# Mutations at the interface between a minibinder and a DUF1048 protein

Target, the DUF1048 domain-containing protein from Nocardia wallacei: MGIRDIVEGKREWRAHMARVKSLPSDYQIVYQEMQKYFFKVGPVELADGSLLSGVVDFFEEGVADGKGVMELIGDDVAAFCDDLIKDSPTYADIYQAAAREATPGTK

Starting minibinder, 88 residues: EIKILKEVMREELSDRGEDRLDVLIKIGKILKENPDKVEDKELKELLELFVEAVKGIDDDDDDDDADFAIFYAFRILLEIMKKIFGIQ

Co-folded model of the target and the binder:
């Protein structure tokens, strides 16, 4: 249902990006760094869209509180990202777990 | 078949130091170049969607369309992994 509807998926993505572009420029710069970081790490939580939408939710709260982006998340963007996904497996983790179950006794 | 797909994913996902975006592109190219012998209709549809998503990533632009393609490829890949490895 949802995964096969690329047109609806694009519409949802554009709505998400419109929220990002409504943020102050310092927040937009950091958001792009975070998005690129998550695309490199590949946390499974990325797949349902809640990770990225949650970042925007959090940033909107920081803007409403009158905070600068570095005041909100600190000066180490990668460390903040790691904390957000610390309980989320990566695609590599999922593969390794599945491989272990398929051949538990070979080692 | 599914066995071939498992071998391809094992090699590409196990390659340390490689960017996940580059892995997605490599998997997409391998899937496109290997004739589809898959009998599972749902898996076949997922593989076709994945190849289409990866085509969007091949653009070197950082525009919204390329970023969507990456995001969508991750969503499809998770469903493919669930089908291939029997997860969930």

The site was largely helical. Binder helix 4 ran across target W13, F39, Y91 and Y95, with binder D64 forming a salt bridge to target K21. Helix 1 also met target Y95, the start of helix 2 lay against target K40 and V41, and helix 3 faced the target's N-terminus.

All structures and binding effects described here were computed and would need to be confirmed by experiment. Each design was made from and compared with the reference, meaning the best binder up to that point, initially the starting sequence.

## Helix 4 and its neighbors

The binder bearing L46→P and F85→H was predicted to perform like the reference. In helix 3, proline kept the leucine's contact with target I3, despite its tendency to disrupt helices. In helix 4, histidine preserved a ring against target Y95 and also reached A98. Binder S14 and R16 gained hydrogen bonds to target Q96, without net benefit. Neither mutation was retained.

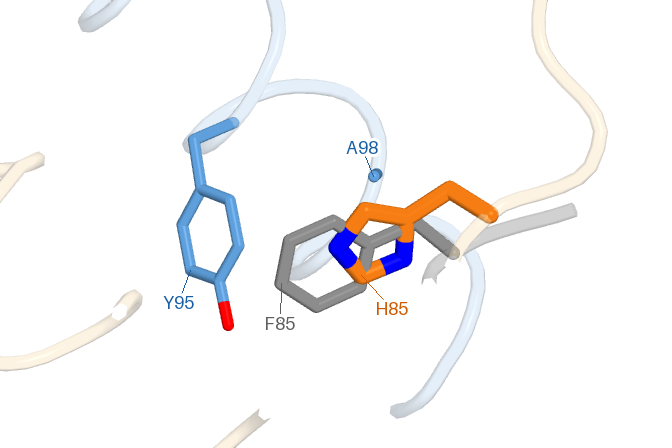
Binder F85→H beside target Y95 and A98, with the old side chain in gray, the new one in orange and target residues in blue. Dashes in these pictures mark polar contacts in a single prediction; the text goes by what most predictions agree on, which may be fewer bonds.

As for D67→E and F71→Y, the binder ended up with about the same predicted binding as before. The longer glutamate stayed against target W13 but lost the hydrogen bond to Q35. Tyrosine, a turn along helix 4, kept the phenylalanine's contacts with target W13, F39 and G49 and added L52. These changes may have offset each other or mattered little, and the reference stood.

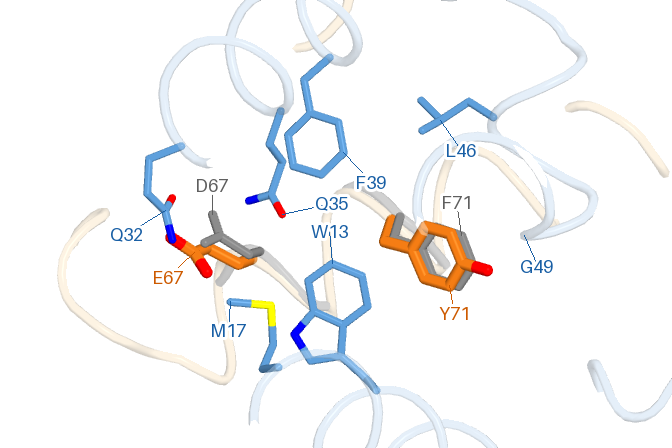
Binder F71→Y and D67→E near target W13, Q35 and F39.

With M81→Q, the binder was expected to bind about as tightly. The helix 4 methionine had rested against target Y91, I94 and Y95, whereas glutamine contacted only Y91 and hydrogen-bonded to its backbone. The polar bond may have compensated for the lost nonpolar packing. Methionine was kept.

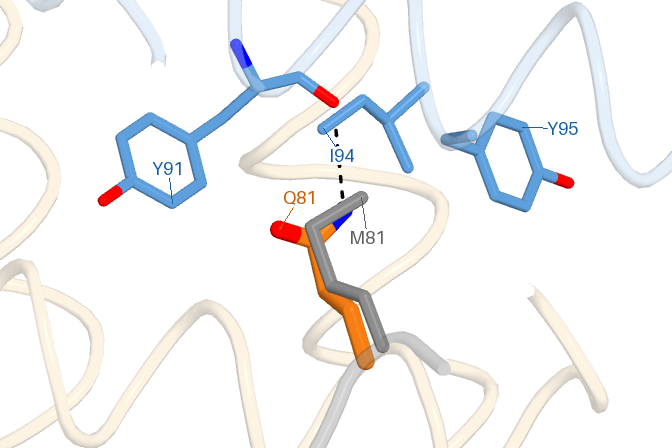
Binder M81→Q with target Y91, I94 and Y95.

For M9→F and F71→V, computed binding to the target was higher. In helix 1, the new phenylalanine grazed target Y95, where methionine had made no lasting contact. Valine kept target W13 and F39 but no longer reached G49, and binder L21 gained a backbone hydrogen bond with target F39. A smaller residue at 71 may have let the chains settle differently, although neither mutation was tested alone. This design became the reference.

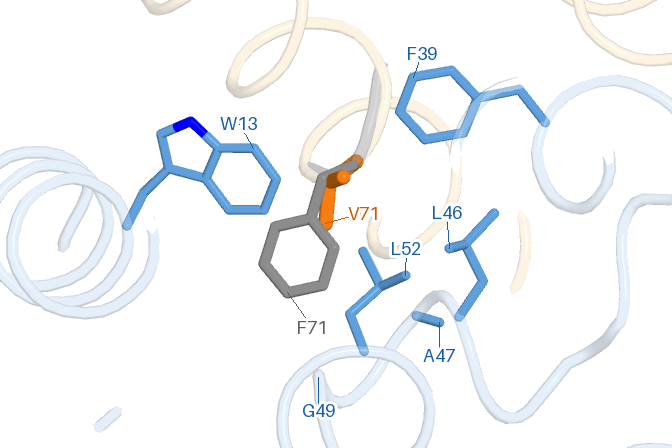
Binder F71→V near target W13, F39 and G49.

With L49→M present, the binder's hold on the target was predicted to stay much the same. The helix 3 leucine had only brushed target R4, while the longer, flexible methionine lay against both I3 and R4. The added packing brought no evident advantage, and the mutation was set aside.

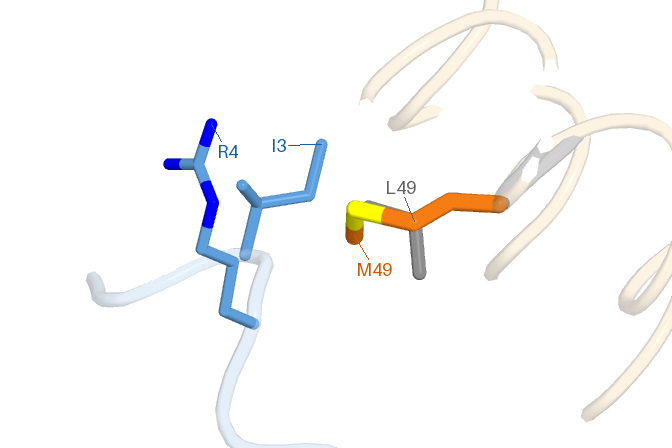
Binder L49→M beside target I3 and R4.

The binder bearing F68→D and V71→M underperformed the reference in predicted binding. Phenylalanine had covered target I6, G9, K10 and W13, of which aspartate retained only K10 and W13. Methionine extended the valine's reach to target L46 and L52, but the backbone hydrogen bonds from binder L21 to target F39 and from binder D64 to target W13 disappeared. Replacing an aromatic face with a charge was a plausible cost, though inseparable from the change at 71. Both were discarded.

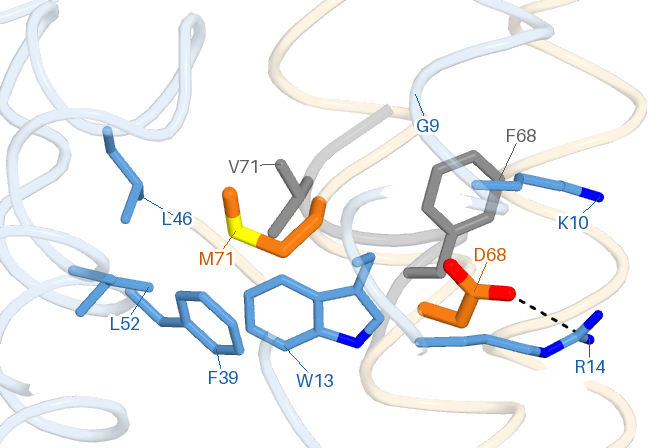
Binder V71→M and F68→D with target K10, W13, F39, L46 and L52.

## Helices 1 and 2

As for R20→M, the binder ended up binding far better in the prediction. At the start of helix 2, methionine preserved the arginine's backbone hydrogen bond with target K40 and its packing against K40, V41 and G42, while also reaching target Y91. An uncharged, flexible chain probably suited this largely nonpolar patch, and removing a positive charge near target K40 may have helped. The mutation was carried into a new reference.

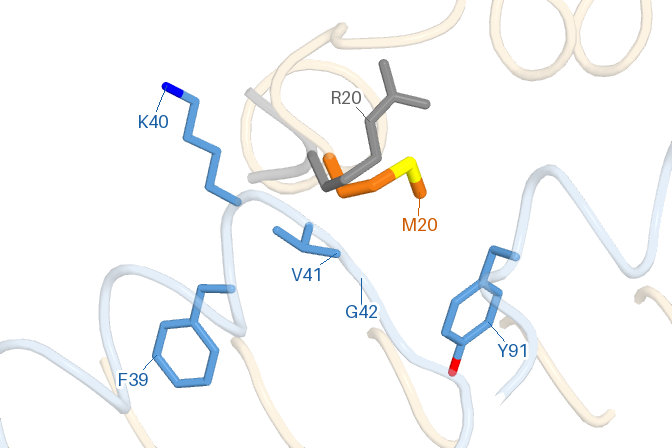
Binder R20→M among target F39, K40, V41, G42 and Y91.

With F9→W, L13→I and S14→L, all in helix 1, the binder was expected to bind less tightly. Tryptophan contacted target Y91 as well as Y95, and isoleucine exchanged target Y95 for A92. Leucine lay against target Y95 and Q96, where serine had only skimmed Q96. The contacts grew overall and did not readily explain the decline. None of these mutations was kept.

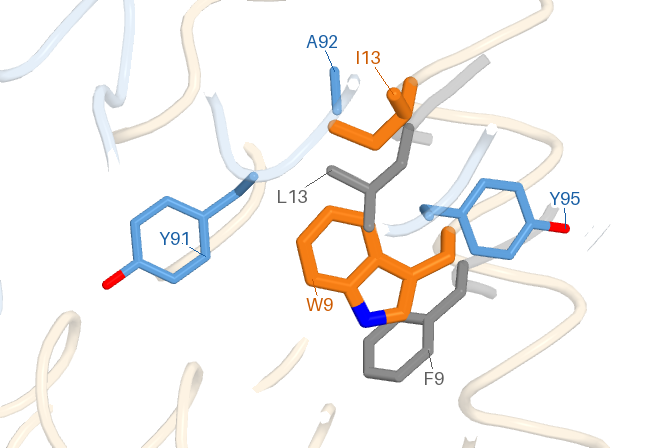
Binder L13→I and F9→W with target Y91, A92 and Y95.

For S14→V, modelled binding was steady. Valine traded the serine's slight contact with target Q96 for packing against Y95. A small nonpolar side chain thus appeared acceptable here without being useful, and serine remained.

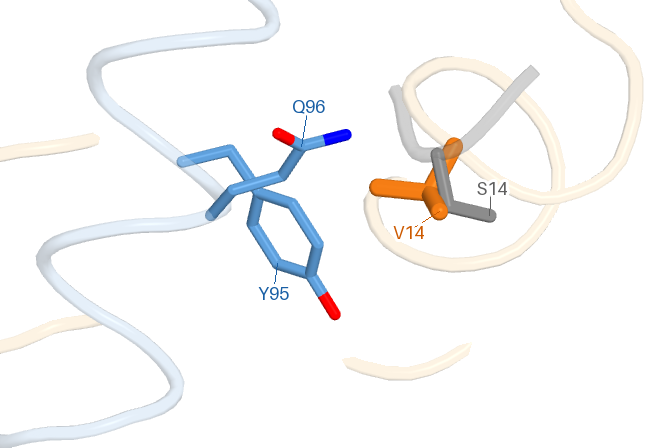
Binder S14→V beside target Y95 and Q96.

## Around target I6, W13 and Y95

With R10→H and Y72→M in place, the binder's predicted hold on the target was essentially unchanged. Histidine replaced the arginine's packing against target Y95 with a hydrogen bond, and methionine took over the tyrosine's contact with target I6. Each position kept its partner through different chemistry, and the reference stayed as it was.

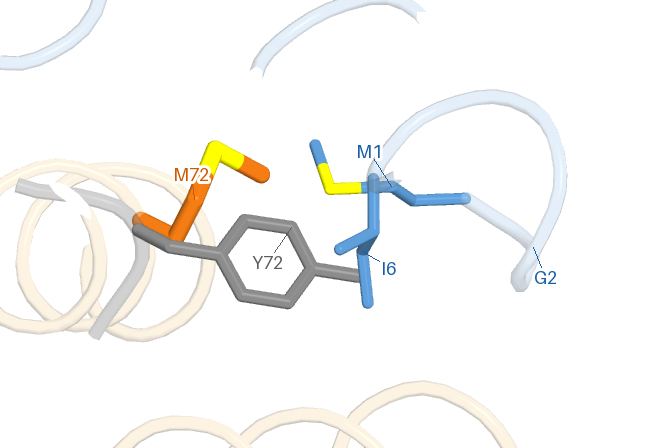
Binder Y72→M near target M1, G2 and I6.

The binder bearing D67→P was computed to perform like the reference. Proline stayed against target W13 and F39 but could not reproduce the aspartate's hydrogen bond to Q35. As with the earlier glutamate design, the result suggested that this bond contributed little. Aspartate was retained.

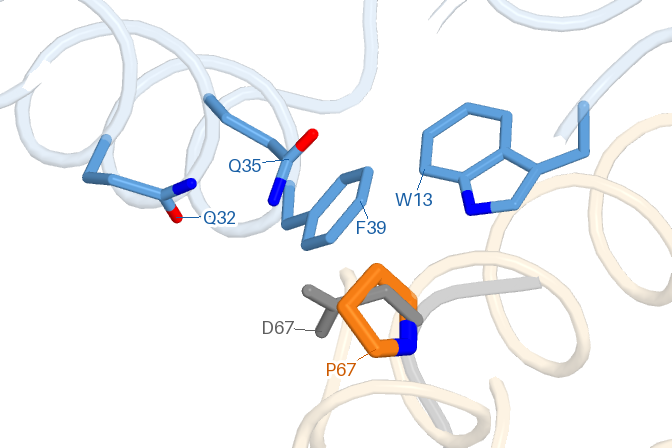
Binder D67→P with target W13, Q32, Q35 and F39.

As for R16→P, Y72→M and F85→Y, the binder ended up with better predicted binding. In the loop after helix 1, proline lightly touched target A92 and Q96, whereas arginine had lacked a stable partner. Methionine kept target I6, the new tyrosine kept target Y95 and A98, and binder S14 gained packing against target Y95. Proline may have stiffened the loop favorably, but the gain could not be assigned to any one mutation. All three entered the reference.

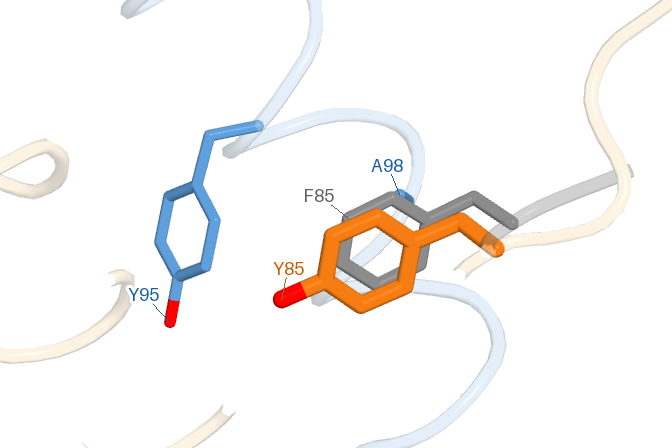
Binder F85→Y beside target Y95 and A98.

With S14→G and I87→L, the binder was expected to bind about as tightly as the reference. Serine had packed against target Y95 and made a backbone hydrogen bond to Q96, while glycine made only glancing contact with either. Near the binder's C-terminus, leucine remained as marginal to target I94 as isoleucine had been. These contacts seemed to carry little weight, and neither mutation was adopted.

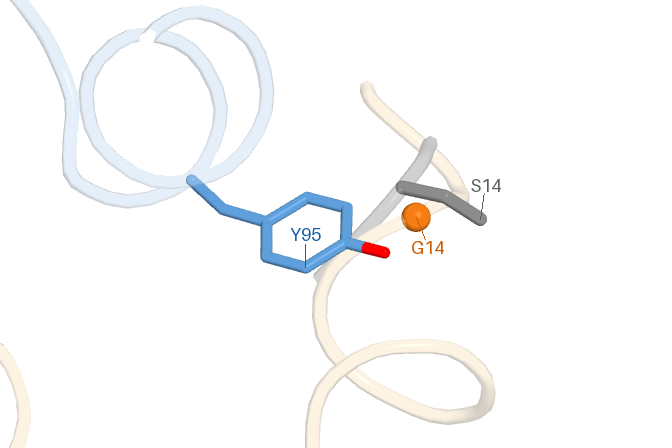
Binder S14→G next to target Y95.

## The target's N-terminus and the surface around Y91

For L46→R and L77→R, predicted binding was far lower. In helix 3, binder R46 kept only a trace of the leucine's contact with target M1. In helix 4, binder R77 still met target Y91, but binder M20 lost that same partner. Packing also disappeared between binder S14 and target Y95, and between binder M72 and target I6. A charge in the nonpolar cluster around target Y91 was a plausible cause, although either arginine could have contributed. The design was dropped.

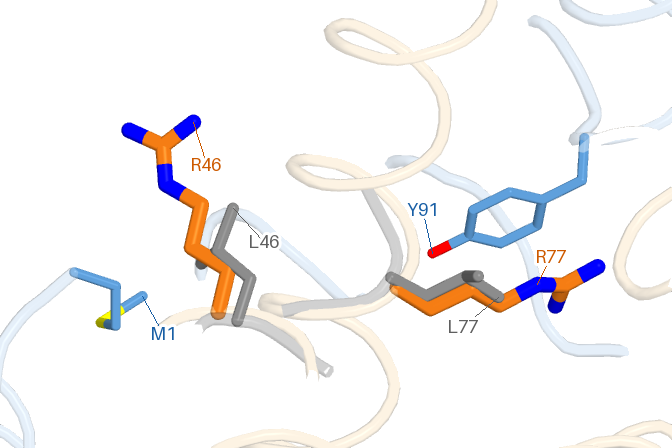
Binder L77→R and L46→R with target M1 and Y91.

With I70→V and F74→V present, the binder's hold was predicted to loosen. Binder position 70 still contacted target F39. The phenylalanine at 74, however, had spanned target F39, G42, L46 and Y91, with a backbone hydrogen bond to Y91, and its replacement merely brushed target A47. Valine was probably too short to fill the ring's space, though its effect was not isolated. Neither mutation was carried forward.

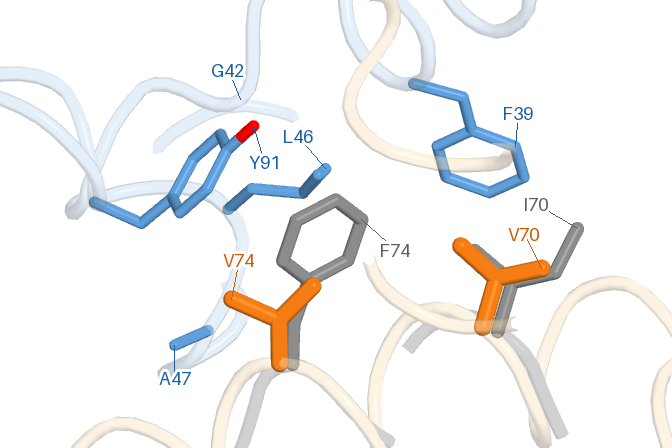
Binder F74→V and I70→V among target F39, G42, L46, A47 and Y91.

The binder bearing L49→I, F74→V and M81→I was predicted to underperform the reference. Valine at 74 settled against target A47 and again lost the phenylalanine's contacts. Isoleucine at 49 lost target I6 and scarcely reached M1, while isoleucine at 81 kept target Y95 but lost I94. A repeated decline with different accompanying mutations strengthened the inference that binder F74 mattered. The reference was unchanged.

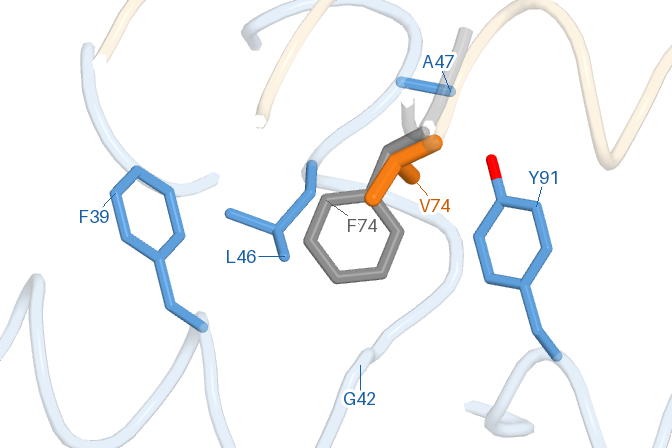
Binder F74→V with target F39, G42, L46, A47 and Y91.

As for L49→I and E79→K, the binder ended up binding about as well as before in the model. This time isoleucine preserved the leucine's contacts with target M1 and I6. In helix 4, lysine rested against target M1, which glutamate had only grazed. The charge reversal appeared tolerable in this pairing, but neither mutation was retained.

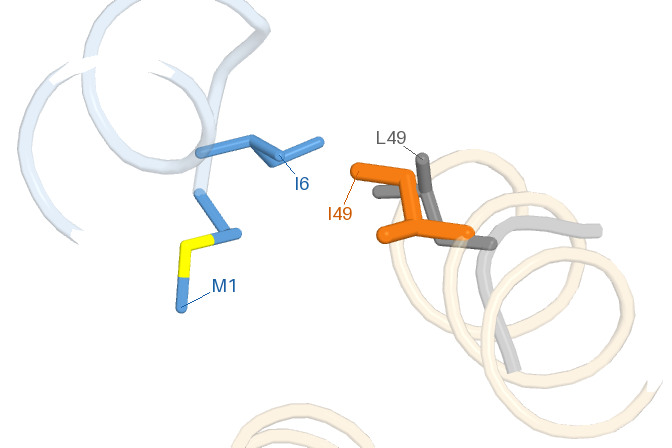
Binder L49→I beside target M1 and I6.

## The interface as a whole

The best design carried M9→F, R16→P, R20→M, F71→V, Y72→M and F85→Y. It was predicted to bind far better than the starting binder, and its interface was modelled with confidence.

Final sequence: EIKILKEVFREELSDPGEDMLDVLIKIGKILKENPDKVEDKELKELLELFVEAVKGIDDDDDDDDADFAIVMAFRILLEIMKKIYGIQ

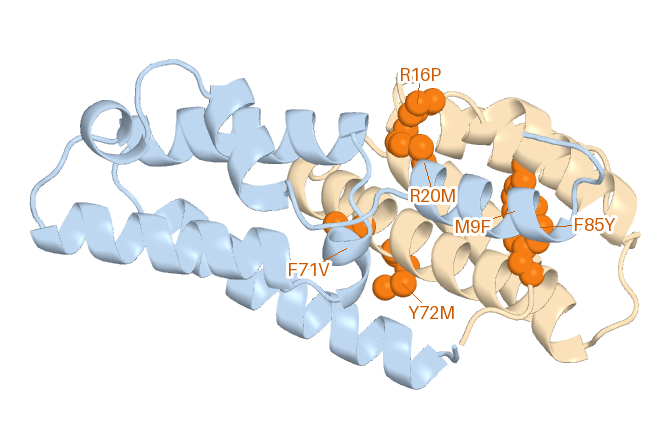
The final complex, with the target in pale blue, the binder in pale orange and side chains that differ from the start as orange spheres.

The predictions favored a largely nonpolar binder face over target W13, F39, Y91 and Y95. The clearest preference was for methionine over arginine at binder position 20, bridging target K40, V41 and G42 to Y91. Along helix 4, the results pointed to aromatic rings at 68, against target W13, and at 74, between target F39 and Y91, with a nonpolar residue at 77. These three preferences were inferred from combined mutations, as were the possible benefits of phenylalanine at 9, proline at 16, a compact valine at 71, methionine at 72 and tyrosine at 85.

Binder positions 14, 49, 67 and 81 each tolerated a single substitution, and extra contacts alone did not ensure better predicted binding. The predictions argued against designs that introduced charge at 68 or at 46 and 77 together, shrank F74 to valine, or combined bulkier residues at 9 and 14 with isoleucine at 13.